# Reading a nanobody interface through its replacements

The target is a polymerase nucleotidyl transferase domain-containing protein from the Terrabacteria group.

Target sequence: MLAVAEIADGVKEVAADYPVERIELFGSYAQNRATDNSDVDLLVEFTSLAVSLLTLSSLRRNLENRLGVSVDLVHLPLPEGSFLDVGETVMLYER

Starting nanobody binder, numbered sequentially: EVQLVESGGGLVQAGGSLRLSCVASGIEFMSILLAWYRQPPGNERDWVATILKDRTHYADSVKGRFTVSRDNAKNTLYLQMNSLEPEDTATYYCWDSRYNIWGQGTLVTVSS

Computed backbone of the complex, before any changes:
């Protein structure tokens, strides 16, 4: 569906308007196994731990609008003590 | 308003089993990343298990005994707890990463 370069371009454009520290791609797109029905899966770290639900919803909607596909956001960092292996990632945006 | 509600806790003898549920309300879908935590009496909250889409991860203390799963059609997260031990006694919480919210918890007491 989308090329990773197209995802990176869209993410860079949208992320500039938000308090985002970095965004990484994971899931099927990062592993080069996406299909036409695949969501774009993103890890996002904000510059602050205190981000409103409105900001989170706005970011996801704007990414979906810009990319034309469904977007899943996973906020980092995880609560203390947790472990998560998302597999291969691709850095898309870094402040 | 988005809320998570845990259920299924109770008193069980060591070696027994319980299945916890976490149901989300006020949203269409739970996040692709969900987790279970637990807080033993008088202690800090500890991570138990994480489910990211179809991938699962467990704390060493519960690996092989607990299984996390989800049912997206029911907007529900589950924790199957087998071979329970007294040290599993805790209040169990679910966590949704999209909204960074916690449930109110469900108490599990394992008697020897």

All structures and binding outcomes here come from computation, not measurement.

## p.Arg98Gln

Problem: The starting binder has no reliable modelled placement, so its CDR3 residue Arg98 has no assignable contacts. Does glutamine make it stickier?

Solution: Yes, it is predicted to be stickier, and becomes the parent for the next design. Gln98 only grazes target Leu56, Arg60, Leu73 and His75. Removing a positive charge near Arg60 may help.

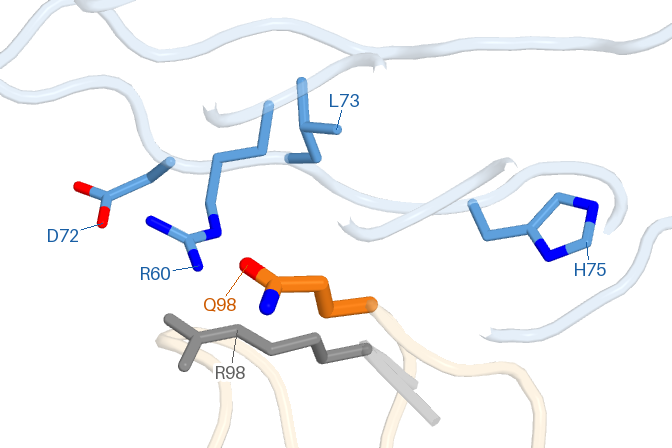
p.Arg98Gln (old side chain gray, new orange) with target Arg60, Leu73 and His75 (blue). Throughout, dashed lines are the polar contacts of just the one model drawn; the text goes by what most predictions agree on, which may be fewer bonds.

## p.Trp95Tyr + p.Tyr99Trp

Problem: In CDR3, Trp95 rests on target Leu78 and Pro79, and Tyr99 on target Leu53. Do these replacements improve binding?

Solution: Yes, predicted binding improves greatly, and both carry forward. Tyr95 keeps only Pro79, while Trp99 spans target Leu53, Leu56 and Ser57. The larger ring plausibly covers this helix better, though neither replacement is tested alone.

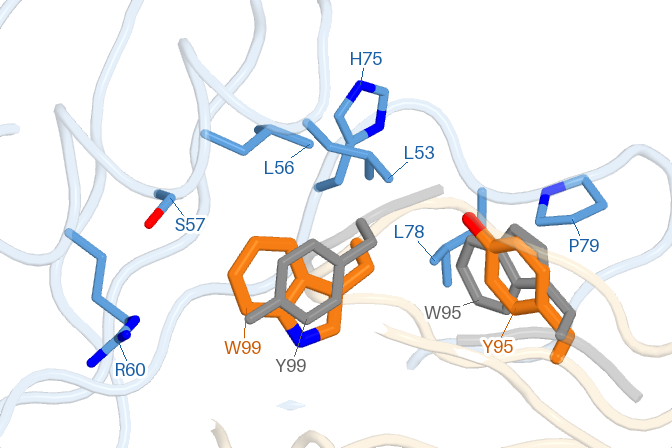
p.Trp95Tyr + p.Tyr99Trp with target Leu53, Leu56, Ser57 and Pro79.

## p.Tyr95Trp + p.Trp99Phe

Problem: Binder Tyr95 touches target Pro79, and Trp99 covers target Leu53, Leu56 and Ser57. Are these replacements bad news?

Solution: Yes, very bad news for predicted binding; the parent stays. Trp95 regains target Leu78, but Phe99 reaches only Leu53. Lost helix coverage, extra bulk at 95, or both could be responsible.

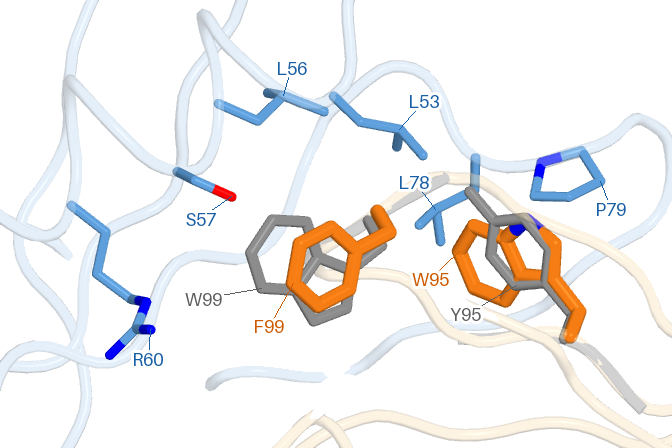
p.Tyr95Trp + p.Trp99Phe with target Leu53, Leu56, Leu78 and Pro79.

## p.Leu33Tyr

Problem: Leu33, in CDR1, lies against target Val74. Would tyrosine compromise the hold?

Solution: Yes, the predicted hold weakens, so leucine stays. Tyr33 trades Val74 for target Leu78, Phe83 and Leu84, hydrogen-bonding to the Phe83 backbone. Binder Trp47 loses target Ser82, but the contacts do not clearly explain the decline.

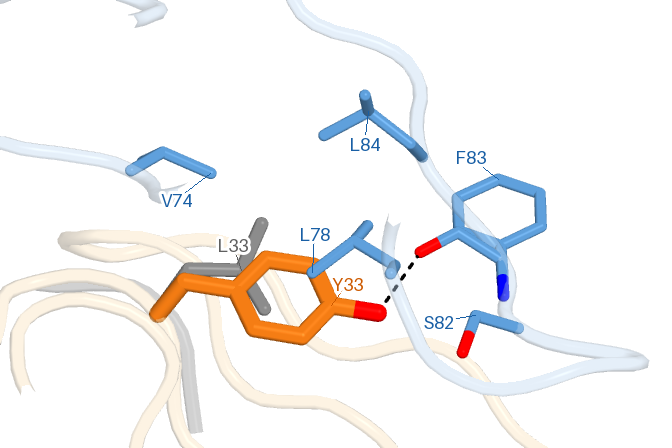
p.Leu33Tyr with target Val74, Leu78, Phe83 and Leu84.

## p.Ile32Leu

Problem: Ile32, in CDR1, nestles among target Phe26, Asp41, Asp72 and Val74. Does leucine give better affinity than the parent has?

Solution: No, predicted affinity is far poorer, and isoleucine stays. Leu32 keeps only Asp72 and Val74. Since the two side chains are isomers, the position of the branch probably governs the fit.

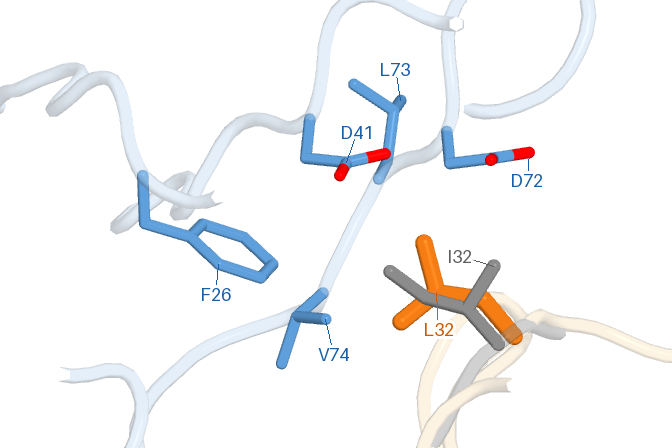
p.Ile32Leu with target Phe26, Asp41, Asp72 and Val74.

## p.Tyr95Trp + p.Gln98Arg

Problem: Binder Tyr95 meets target Pro79, and Gln98 meets target Leu73. Does restoring both starting residues make the binder stickier?

Solution: No, it is predicted to be much less sticky; the parent stays. The binder has no dependable placement, leaving no contacts to interpret. Trp99 alone apparently cannot sustain the interface.

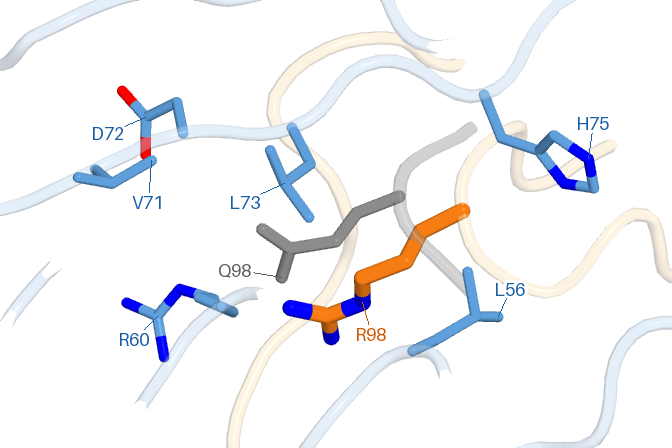
p.Gln98Arg with target Leu56, Arg60, Leu73 and His75.

## p.Glu28Thr + p.Tyr95Phe

Problem: Glu28, in CDR1, brushes target Arg60, and Tyr95 rests on target Pro79. Does this pair help the binder stick?

Solution: No, predicted binding stays roughly level, and neither is kept. Thr28 has no lasting contact, while Phe95 still meets Pro79. The ring at 95 seems to matter more than its hydroxyl.

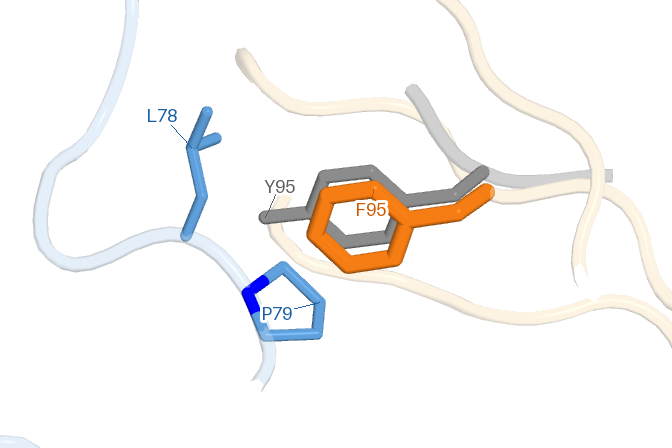
p.Tyr95Phe with target Leu78 and Pro79.

## p.Phe29Ser + p.Asn100Val

Problem: Phe29, in CDR1, makes no stable target contact; Asn100, in CDR3, touches target His75. Is this pair bad news?

Solution: No, it is good news for predicted binding, and both join the parent. Ser29 remains uninvolved. Val100 adds target Leu56, which binder Trp99 releases, and the binder's Gln98 backbone gains a hydrogen bond to target His75. Nonpolar valine plausibly suits that leucine, though the serine may contribute indirectly.

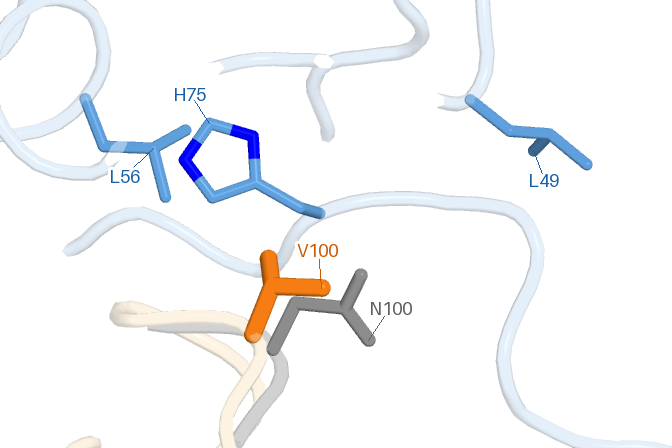
p.Asn100Val with target Leu49, Leu56 and His75.

## p.Ile32Tyr

Problem: Binder Ile32 still contacts target Phe26, Asp41, Asp72 and Val74. Would tyrosine compromise the hold?

Solution: Yes, the predicted hold suffers badly, so isoleucine stays. Tyr32 hydrogen-bonds to target Asp39 and keeps Asp41 and Asp72, but leaves Phe26 and Val74. A new polar bond apparently cannot replace that hydrophobic fit.

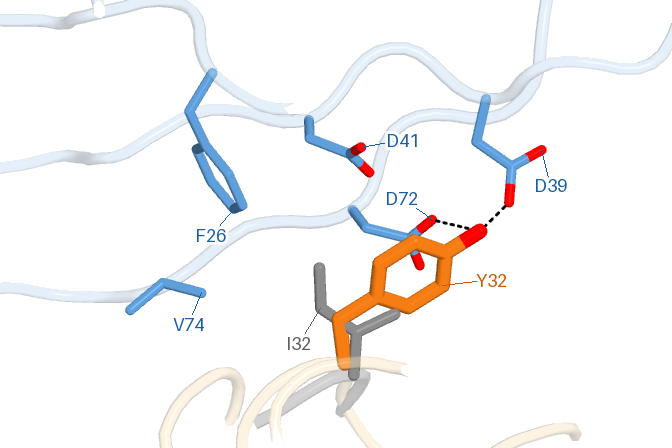
p.Ile32Tyr with target Phe26, Asp39, Asp41 and Val74.

## p.Tyr58Glu + p.Gln98Arg

Problem: Tyr58, in CDR2, has no lasting target contact. Binder Gln98 hydrogen-bonds to the backbone of target Leu73 and, through its own backbone, to target His75. Does this pair improve affinity?

Solution: No, predicted affinity is about equal; the parent stays. Glu58 is likewise uninvolved. Arg98 loses the Leu73 bond, keeps the His75 bond and lies against the like-charged target Arg60. Any penalty for arginine therefore seems to depend on the rest of the binder.

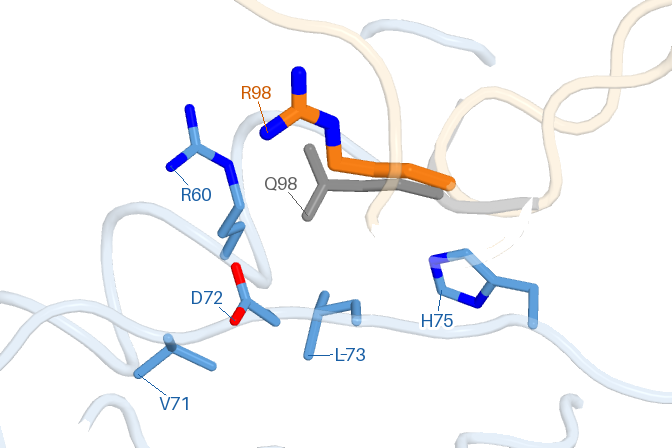
p.Gln98Arg with target Arg60, Leu73 and His75.

## p.Glu28Val + p.Ser97Gly

Problem: Binder Glu28 now lacks a stable contact. Ser97, in CDR3, touches target Val74 and pairs backbone to backbone with target His75. Do these replacements make the binder stickier?

Solution: No, it is predicted to be less sticky, and both are dropped. Val28 stays uninvolved. Gly97 keeps the backbone pairing but loses Val74, and binder Gln98 loses its His75 bond. Glycine's flexibility may loosen this stretch, though valine's effect is not separated.

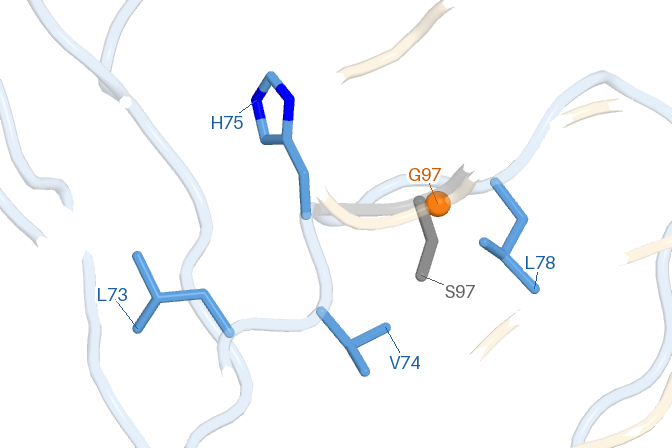
p.Ser97Gly with target Leu73, Val74 and His75.

## p.Ser31Gly + p.Leu33Tyr

Problem: In CDR1, Ser31 skims target Leu73, while Leu33 touches target Val74 and Leu78. Does this pair improve binding?

Solution: Yes, predicted binding improves, and both carry forward. Gly31 makes no lasting contact. Tyr33 keeps Val74 and Leu78, adds target Phe83 and Leu84, and hydrogen-bonds to the Phe83 backbone. Unlike in its earlier appearance, tyrosine retains Val74, perhaps because Gly31 or the intervening replacements at 29 and 100 let it settle differently.

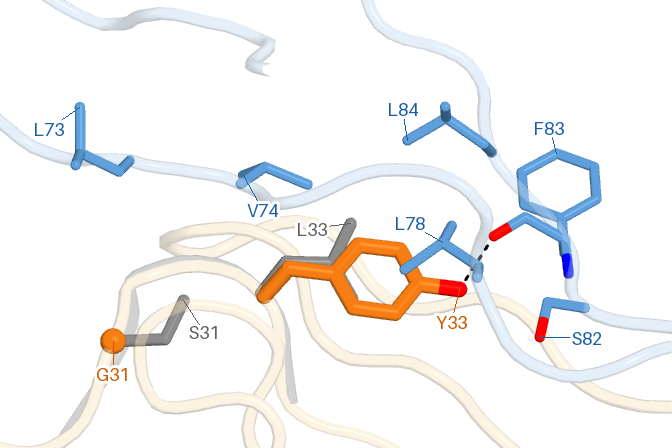
p.Ser31Gly + p.Leu33Tyr with target Leu73, Val74, Phe83 and Leu84.

## p.Tyr33Leu + p.His57Ser

Problem: Binder Tyr33 spans target Val74, Leu78, Phe83 and Leu84, and His57, in CDR2, also leans on Phe83. Are these replacements bad news?

Solution: Yes, predicted binding worsens; the parent stays. Leu33 loses Phe83 and the hydrogen bond, and Ser57 of the binder scarcely reaches Phe83. Uncovering that aromatic residue probably matters, though the cost cannot be divided between the replacements.

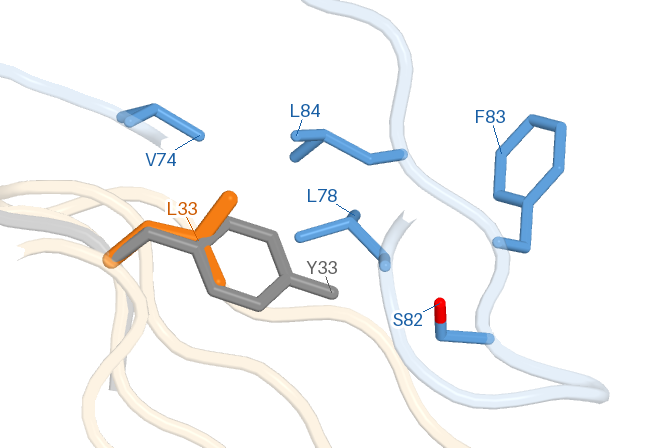
p.Tyr33Leu with target Val74, Leu78, Phe83 and Leu84.

## p.Gln98Ile + p.Val100His

Problem: Binder Gln98 touches target Arg60 and Leu73, hydrogen-bonding to Leu73 and His75. Val100 meets target Leu56 and His75. Would this pair compromise the hold?

Solution: Yes, severely in the prediction, and neither is kept. Ile98 loses Arg60 and the Leu73 bond. His100 leaves Leu56 and bonds to the backbones of target His75 and Pro77. Binder Ser97 loses its backbone pairing and Ile32 loses target Phe26, suggesting the interface shifts unfavorably.

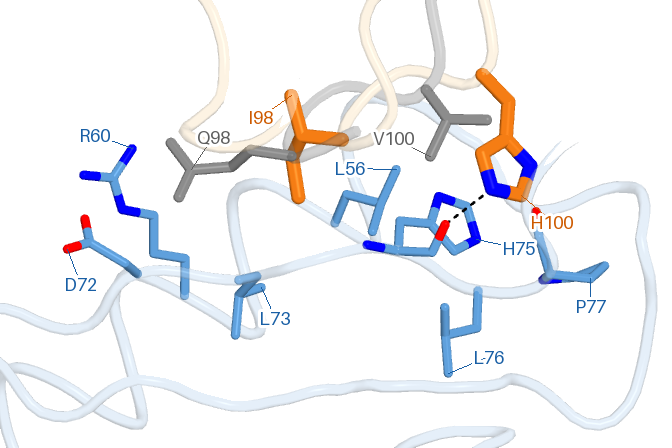
p.Gln98Ile + p.Val100His with target Leu56, Arg60, His75 and Pro77.

## p.Gln98Met + p.Ile101Val

Problem: Binder Gln98 retains those same contacts, and Ile101, in CDR3, just reaches target Leu53. Does this pair give better affinity?

Solution: No, predicted affinity is about equal; the parent stays. Val101 makes no stable contact. Met98 keeps target Arg60, Leu73 and the backbone bond to His75. Glutamine's side-chain hydrogen bond thus seems dispensable when a similarly long chain fills the space.

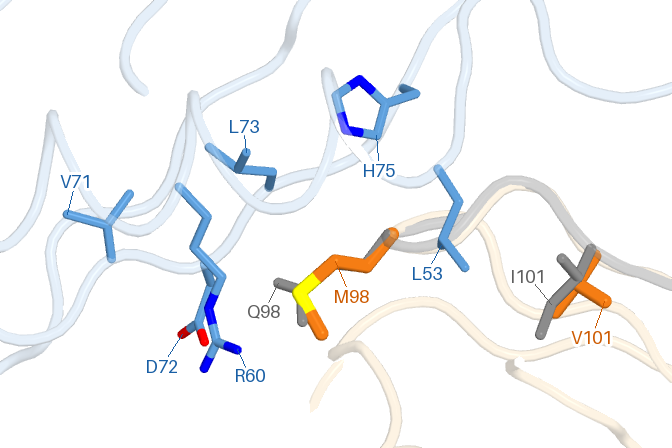
p.Gln98Met + p.Ile101Val with target Leu53, Arg60, Leu73 and His75.

## p.Tyr33Lys

Problem: Binder Tyr33 covers target Val74, Leu78, Phe83 and Leu84 and bonds to the Phe83 backbone. Does lysine make the binder stickier?

Solution: No, it is predicted to be far less sticky, so tyrosine stays. Lys33 keeps that bond and adds one to target Ser82, but stops packing against Phe83. Binder Gln98 also loses its bond to target His75, and Val100 loses target Leu56. A charged chain probably suits this hydrophobic patch poorly.

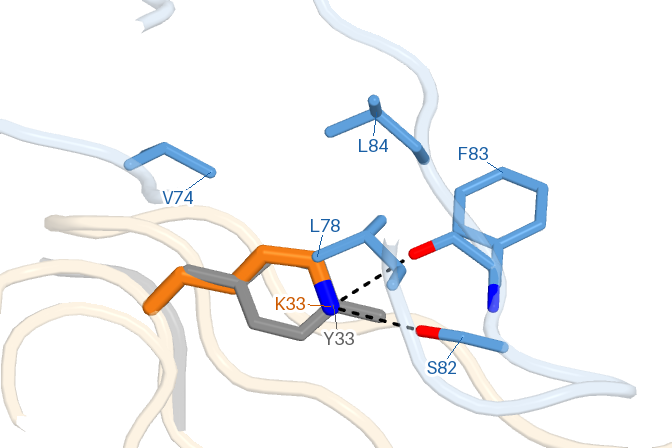
p.Tyr33Lys with target Val74, Ser82, Phe83 and Leu84.

## What this target wants

The best design carries p.Phe29Ser + p.Ser31Gly + p.Leu33Tyr + p.Trp95Tyr + p.Arg98Gln + p.Tyr99Trp + p.Asn100Val. It has a confidently modelled interface and far better predicted binding than the start.

Final sequence: EVQLVESGGGLVQAGGSLRLSCVASGIESMGIYLAWYRQPPGNERDWVATILKDRTHYADSVKGRFTVSRDNAKNTLYLQMNSLEPEDTATYYCYDSQWVIWGQGTLVTVSS

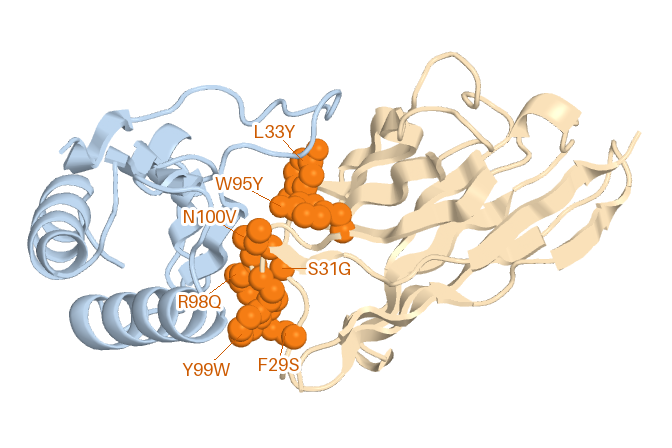
The final complex, with target pale blue, binder pale orange and side chains differing from the start as orange spheres.

In CDR1, the predictions favor isoleucine at 32 against target Phe26 and Val74. They favor tyrosine at 33 across the target's hydrophobic patch around Phe83, but only in the later background containing Gly31.

In CDR3, they favor a single aromatic ring at 95 on target Pro79, Ser97 paired with target His75, and a long, unbranched side chain such as glutamine at 98. Trp99 and nonpolar Val100 cover the target helix at Leu53 and Leu56. Most of these preferences are inferred from paired replacements.

Unchanged binder residues complete the modelled interface: Lys53 forms a salt bridge with target Asp41, while His57 and framework Tyr37, Trp47 and Trp102 meet the target loop from Pro79 to Phe83.

The predictions argue against leucine or tyrosine at 32 and lysine at 33 and, less directly, against tryptophan at 95, glycine at 97 and isoleucine at 98 with histidine at 100. Above all, they disfavor giving up close hydrophobic contact for an extra hydrogen bond.